Scientist: The target is a YdeI/OmpD-associated family protein from Sphingomonadales: MTANAADPDFRHDTPDLFTAAFDGDPALKARWDALTDLSRNEYICWVTSANQQATVDKRFARLAEEVLEGKRRPCCWPGCPHRRETARNFIAP

The starting design is a 94-residue minibinder: SISRRELELLDEIAFDILDVLHYWKEKAEKEGDKKAAAIIEKLMKKVYKASSLSEIRNFIKQVEKYIDENAGNKSLSKLFDNLRRIIRHYRKKL

Computed backbone of the complex, before any changes:
């Protein structure tokens, strides 16, 4: 078990893929900026956790669709491992 | 139509609930407990869609009723305990 990477205040930097797409899509950027830091972090972690660039691109396309629809949380994502381990008091043995 | 503070609280609660639901869904799937996995998936969909504290309050009420109706279900008992801890933690803010 490792909780050595978990920090409840951890936030990913926004990748260049995201900022480039936002520069070309003001509606997407407006919706993205309206999310909380926590929601943005979960989307960033979900997209960037993929091992294959093709999967990263597919997840980002899905992110753009969801965020434009007004969604706040990536579907089927178990949560950013960089922040959640120390915040998981609720799953204590 | 909700404040920044309310959005932050909404997301904190939603992600804590989702952490618990994902953990127990994975356990249910590994044990072949399809009924438990389906129940958890239904709960997850409600939390993924929640866009207001009112929706989370309604989710909490539904969960509490479901727990009462299913108190003898051993496969869900640890999930229920974890959800009660989240509810207790946030109750004064809700």
């Amino acid at each position: 078990m490792t909780a050595n990477a978990a920090d409840p205040d951890f936030r990913h930097d926004t990748p260049d893929l995201f900022t480039a797409a936002f520069d070309g899509d003001p509606a997407l950027k407006a919706r993205w900026d309206a999310l909380t830091d926590l929601s943005r972090n979960e989307y960033i972690c979900w997209v960037t956790s993929a091992n294959q660039q093709a999967t990263v691109d597919k997840r980002f396309a899905r992110l753009a669709e969801e965020v434009l629809e007004g969604k706040r949380r990536p579907c089927c994502w178990p949560g950013c491992p960089h922040r959640r381990e120390t915040a998981r008091n609720f799953i204590a043995p | 139509s909700i404040s920044r503070r309310e959005l932050e609280l909404l997301d904190e609660i939603a992600f804590d609930i989702l952490d618990v639901l994902h953990y127990w869904k994975e356990k249910a799937e590994k044990e072949g407990d399809k009924k438990a996995a389906a129940i958890i998936e239904k709960l997850m969909k409600k939390v993924y869609k929640a866009s207001s504290l009112s929706e989370i309050r309604n989710f909490i009420k539904q969960v509490e009723k479901y727990i009462d109706e299913n108190a003898g279900n051993k496969s869900l008992s640890k999930l229920f305990d974890n959800l009660r801890r989240i509810i207790r933690h946030y109750r004064k803010k809700l």

Where do they meet?

Colleague: All structures and binding outcomes here come from computation rather than measurement. The binder's first helix runs past target Thr36, Leu38, Ser39 and Glu42 and the loop carrying Arg72 and Arg73. Its second helix meets that same loop, and its fourth rests on target Phe90 and Ile91.

Scientist: With that design as the template, what does E8L+D19F+V47D do?

Colleague: Predicted binding is essentially unchanged, so the template stays. On the first helix, Leu8 reaches target Thr36 and Leu38, and Phe19 lies against Arg84, Ala87, Arg88 and Ile91. On the second, binder positions 47 and 50 lose backbone hydrogen bonds to target Arg73, perhaps offsetting the added packing.

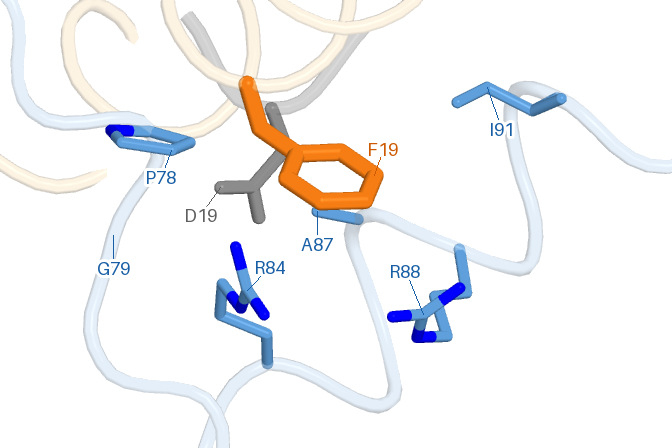
D19F near target Arg84, Ala87, Arg88 and Ile91, with the old side chain gray, the new one orange and target residues blue. The close-ups each come from a single predicted structure, whose polar contacts are dashed; only those that persist from model to model count as bonds in the text.

Scientist: And R4H+A50D?

Colleague: That is a large predicted loss. His4 avoids the like-charge pairing of Arg4 with target Arg40 but finds no stable partner. Asp50 lacks the backbone hydrogen bond Ala50 makes to target Arg73. Either mutation could be responsible.

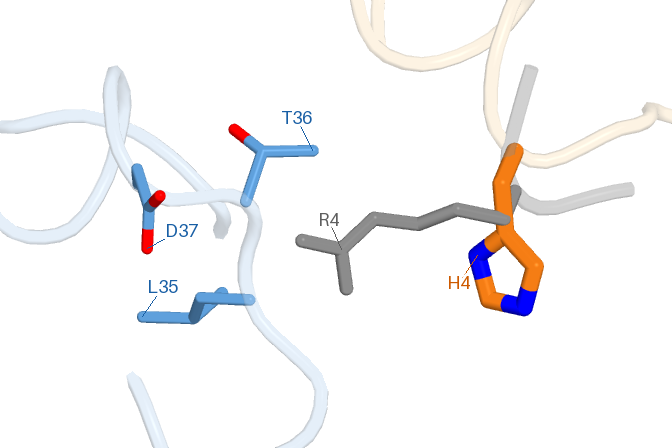
R4H beside target Leu35, Thr36 and Asp37.

Scientist: What about D11Y+A50Q?

Colleague: It is predicted to diminish binding sharply, and no reliable bound arrangement emerges. In the template, binder Asp11 hydrogen-bonds to target Thr36 and Ser39 and forms salt bridges with Arg72 and Arg73. Neutral tyrosine cannot supply that charge pairing, though Gln50 may also contribute.

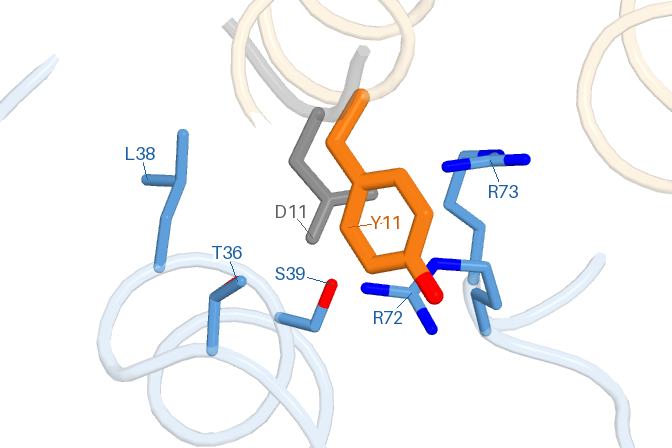
D11Y laid onto the template's pose, near target Thr36, Ser39, Arg72 and Arg73.

Scientist: How does D11L+F15Y+N82E fare?

Colleague: It is expected to be a much weaker binder, and its placement is uncertain. Leucine removes Asp11's charge. Tyrosine adds a hydroxyl where binder Phe15 nestles against target Leu38, Ser39, Glu42 and Arg73. Glutamate lengthens binder Asn82, which hydrogen-bonds to target Phe90's backbone. Their effects can't be separated.

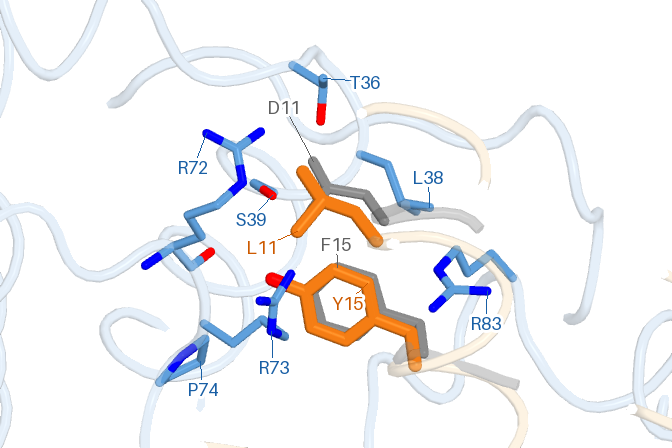
F15Y and D11L laid onto the template's pose, near target Thr36, Leu38, Ser39, Arg72 and Arg73.

Scientist: What happens with D11Y+A14E?

Colleague: The variant shows a predicted loss. Binder Tyr11 leans on target Thr36, Ser39 and Arg72 without aspartate's polar bonds. Glu14, a helical turn away, forms a salt bridge with target Arg72, which may partly compensate for the missing charge.

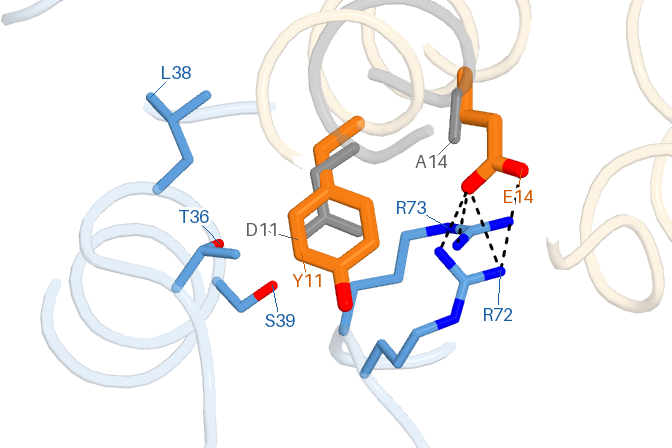
D11Y and A14E near target Thr36, Ser39, Arg72 and Arg73.

Scientist: And R4Q+L10I?

Colleague: This pair is predicted to diminish binding. Binder Gln4 only grazes target Thr36, and position 10 stays at the fringe of Arg73 with either side chain. The contacts offer no clear explanation.

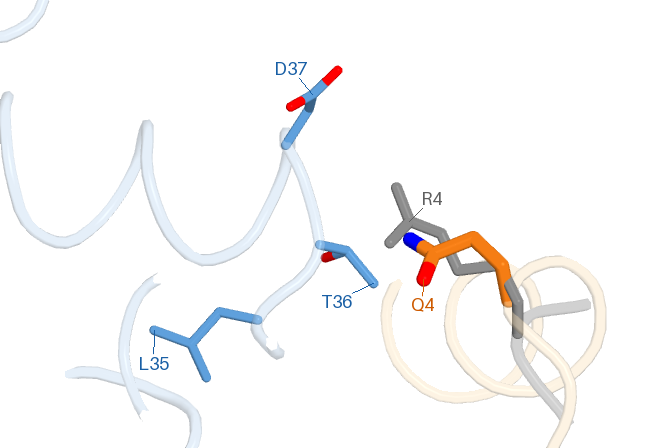
R4Q beside target Leu35, Thr36 and Asp37.

Scientist: What comes of D11H+F15Q?

Colleague: A large predicted loss, with no dependable model of the complex. The first helix gives up both the carboxylate facing the target's arginines and the ring against target Leu38, so it plausibly loses charge pairing and hydrophobic packing together.

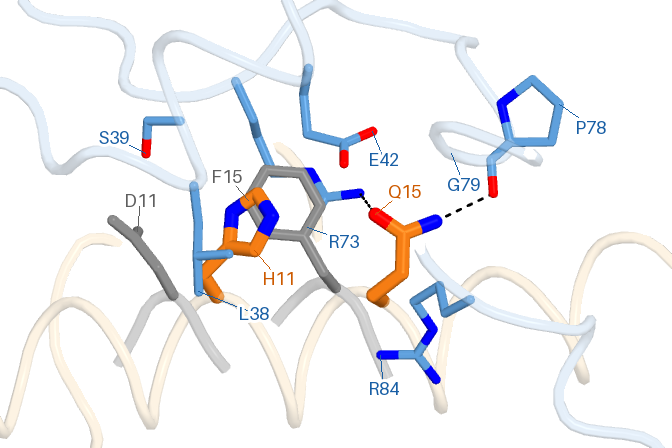
F15Q and D11H near target Leu38, Ser39, Glu42 and Arg73.

Scientist: How about A14M+H22N?

Colleague: It is predicted to boost binding and becomes the template. Where Ala14 touches target Arg73, the longer Met14 lies along Arg72, whose hydrocarbon stem may suit it. Asn22 keeps His22's contact with target Pro78 but releases Cys76 and Trp77. Binder Leu7 and Glu8 now meet target Thr36, while Asp11 lets go of Ser39 and Arg73. A better overall seating may explain the predicted gain.

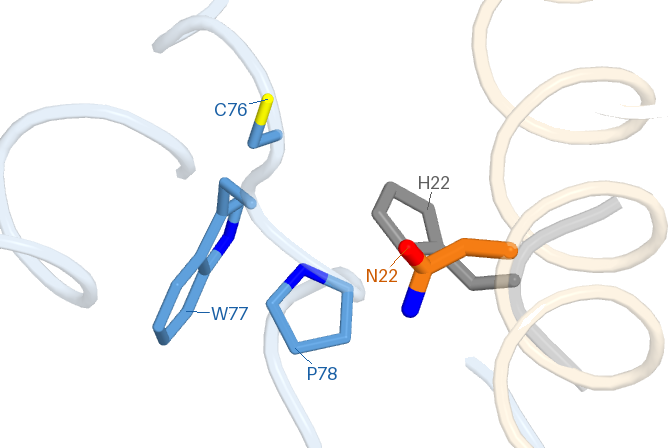
H22N beside target Cys76, Trp77 and Pro78.

Scientist: What does R4V+L7K+D11E do?

Colleague: Expect a far weaker binder. In this template, binder Arg4 hydrogen-bonds to the backbone of target Ala34 and Leu35, which valine's side chain cannot do. Lys7 loses leucine's packing on target Arg72. Glu11 keeps the charge but not the salt bridge to Arg72, hinting that length matters there.

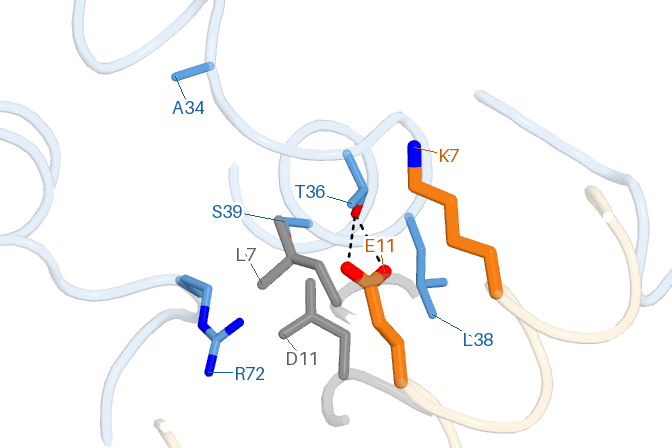
D11E and L7K near target Thr36, Ser39 and Arg72.

Scientist: And L7H+Y48R?

Colleague: The predicted loss is large. Binder His7 retains target Arg72 but leaves Thr36. Tyr48, on the second helix, rests against target Lys71, Arg73 and Cys75, whereas Arg48 holds no lasting contact. A positive side chain probably suits this positive loop poorly.

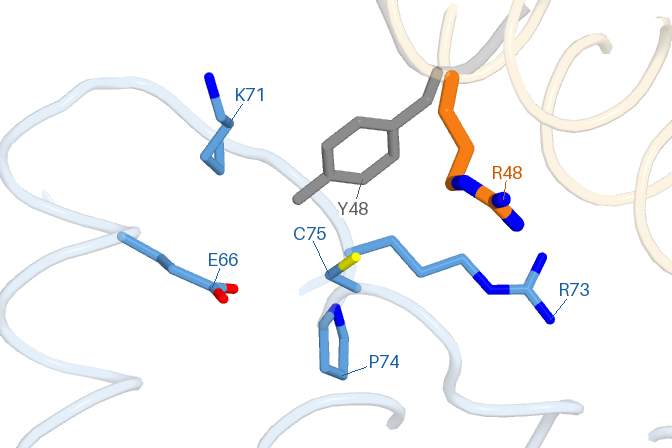
Y48R near target Lys71, Arg73 and Cys75.

Scientist: What about F15L+V20T?

Colleague: It is expected to be a weaker binder. Leu15 still touches target Leu38 and Glu42 but loses the contacts Phe15 has with Ser39, Arg72 and Arg73. The more polar Thr20 only brushes target Ile91, where valine packs. Both positions seem to fill their space less well.

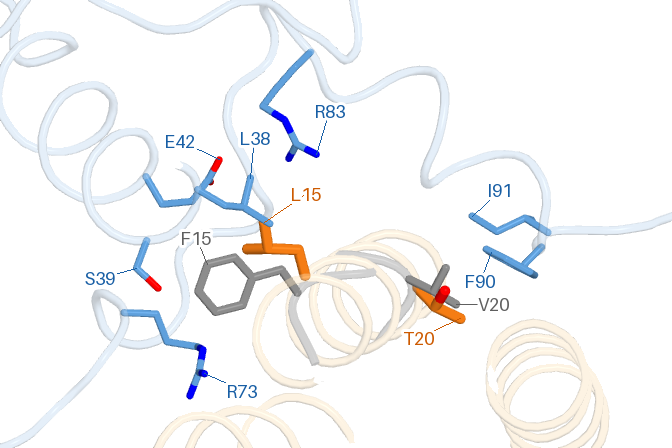
F15L and V20T near target Leu38, Glu42, Arg73 and Ile91.

Scientist: How does D11N+Y90H turn out?

Colleague: Binding is predicted to diminish greatly. Binder Asn11 hydrogen-bonds to target Thr36, Ser39 and Arg72 but cannot form a salt bridge. Binder position 90 has no regular partner before or after. That points toward the lost charge, although His90 could affect the binder's fold.

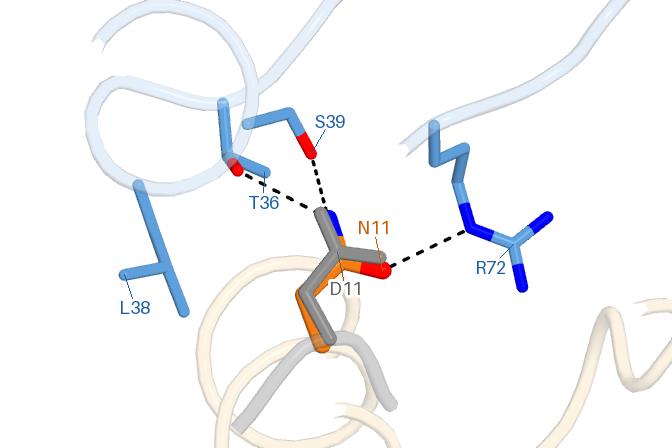
D11N among target Thr36, Leu38, Ser39 and Arg72.

Scientist: And E8L+Y23M+S52I?

Colleague: This brings a predicted gain and becomes the template. Binder Leu8 adds target Leu38 to its Thr36 contact. Flexible Met23 reaches target Arg88 as well as Ile91. In a binder loop, Ile52 meets target Lys71, where serine has no steady partner. Binder Asp16 also pairs with target Arg83. Broader nonpolar packing may be the reason, but no single mutation can take the credit.

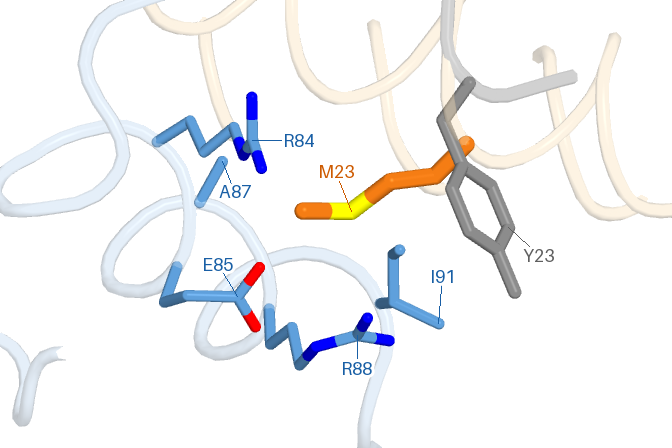
Y23M near target Ala87, Arg88 and Ile91.

Scientist: What does R85H+I86A do?

Colleague: It is predicted to diminish binding substantially. Both fourth-helix positions still touch target Phe90, but His85 loses arginine's hydrogen bonds to the backbone of target Asn89, Phe90 and Ala92. Ala86 offers the ring less surface, so the hold on the target's tail probably loosens.

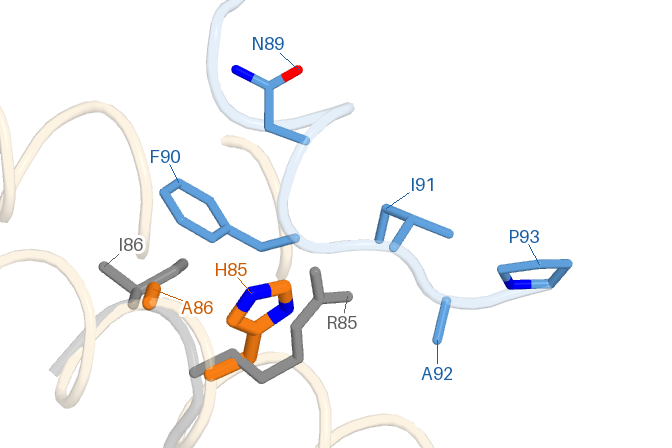
R85H and I86A near target Asn89, Phe90, Ile91 and Ala92.

Scientist: How about R4Q+L18I+I52A?

Colleague: A much weaker binder is expected. Binder Gln4 loses the hydrogen bonds to target Ala34 and Leu35, and Ala52 no longer reaches Lys71. Binder Tyr48 slips off target Lys71 too. Ile18 sits closer to target Arg73 than leucine does, apparently without making up the difference.

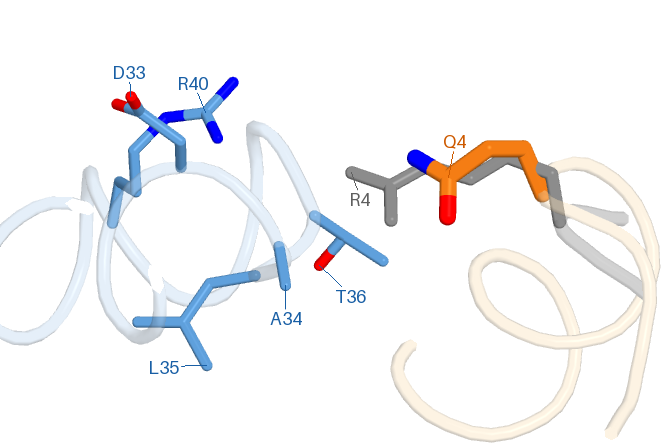
R4Q near target Ala34, Leu35 and Arg40.

Scientist: And Y48I+N82D?

Colleague: This pair is predicted to boost binding and is carried forward. Binder Ile48 keeps target Lys71 and Cys75 while giving up tyrosine's contacts with Arg73, so a nonpolar side chain seems sufficient. Binder Asp82 stays against target Phe90 and Ile91, its hydrogen bond shifting from the backbone of Phe90 to that of Ala92. Binder Met44 also gains target Cys76. Which mutation matters more is unresolved.

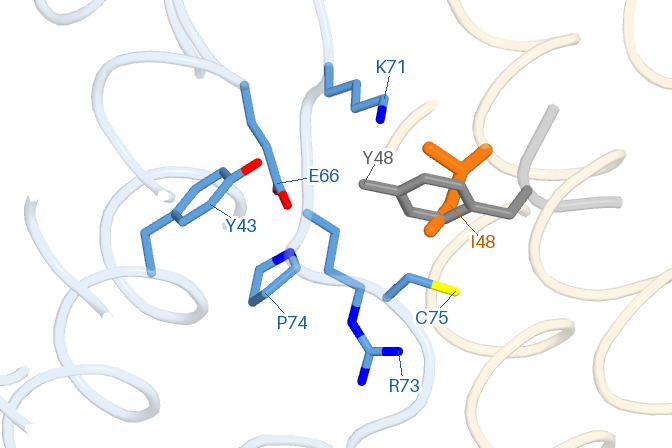
Y48I near target Lys71, Arg73 and Cys75.

Scientist: Which design is best overall?

Colleague: The one combining E8L+A14M+H22N+Y23M+Y48I+S52I+N82D, expected to be a far stronger binder than the start, with a confidently modelled interface: SISRRELLLLDEIMFDILDVLNMWKEKAEKEGDKKAAAIIEKLMKKVIKASILSEIRNFIKQVEKYIDENAGNKSLSKLFDDLRRIIRHYRKKL

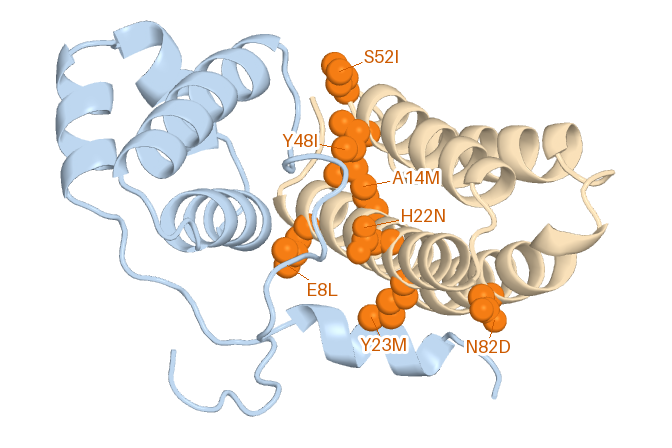
The final complex, with the target pale blue, the binder pale orange and side chains that differ from the start as orange spheres.

Scientist: So what does this target want from a binder?

Colleague: Mutations come in groups, so each preference is an inference. On the first helix, the predictions favor Asp11, short and negative, between target Thr36 and Arg72, and Phe15's ring against target Leu38 and Arg73. They also favor Arg4 donating hydrogen bonds to the target backbone at Ala34 and Leu35. Every variant replacing any of these shows a predicted loss.

Around them, nonpolar side chains are favored: binder Leu7 and Leu8 by target Thr36, Met14 along Arg72, Val20 and Met23 on Ile91, and Ile48 and Ile52 against Lys71. At the target's Phe90 tail, the predictions favor binder Arg85 and Asp82 for backbone hydrogen bonds and Ile86 for packing.

On the binder, they argue against neutralizing or lengthening Asp11, shrinking Phe15, Ile52 or Ile86, and placing positive charge at position 7 or 48, beside the target's lysine- and arginine-rich loop.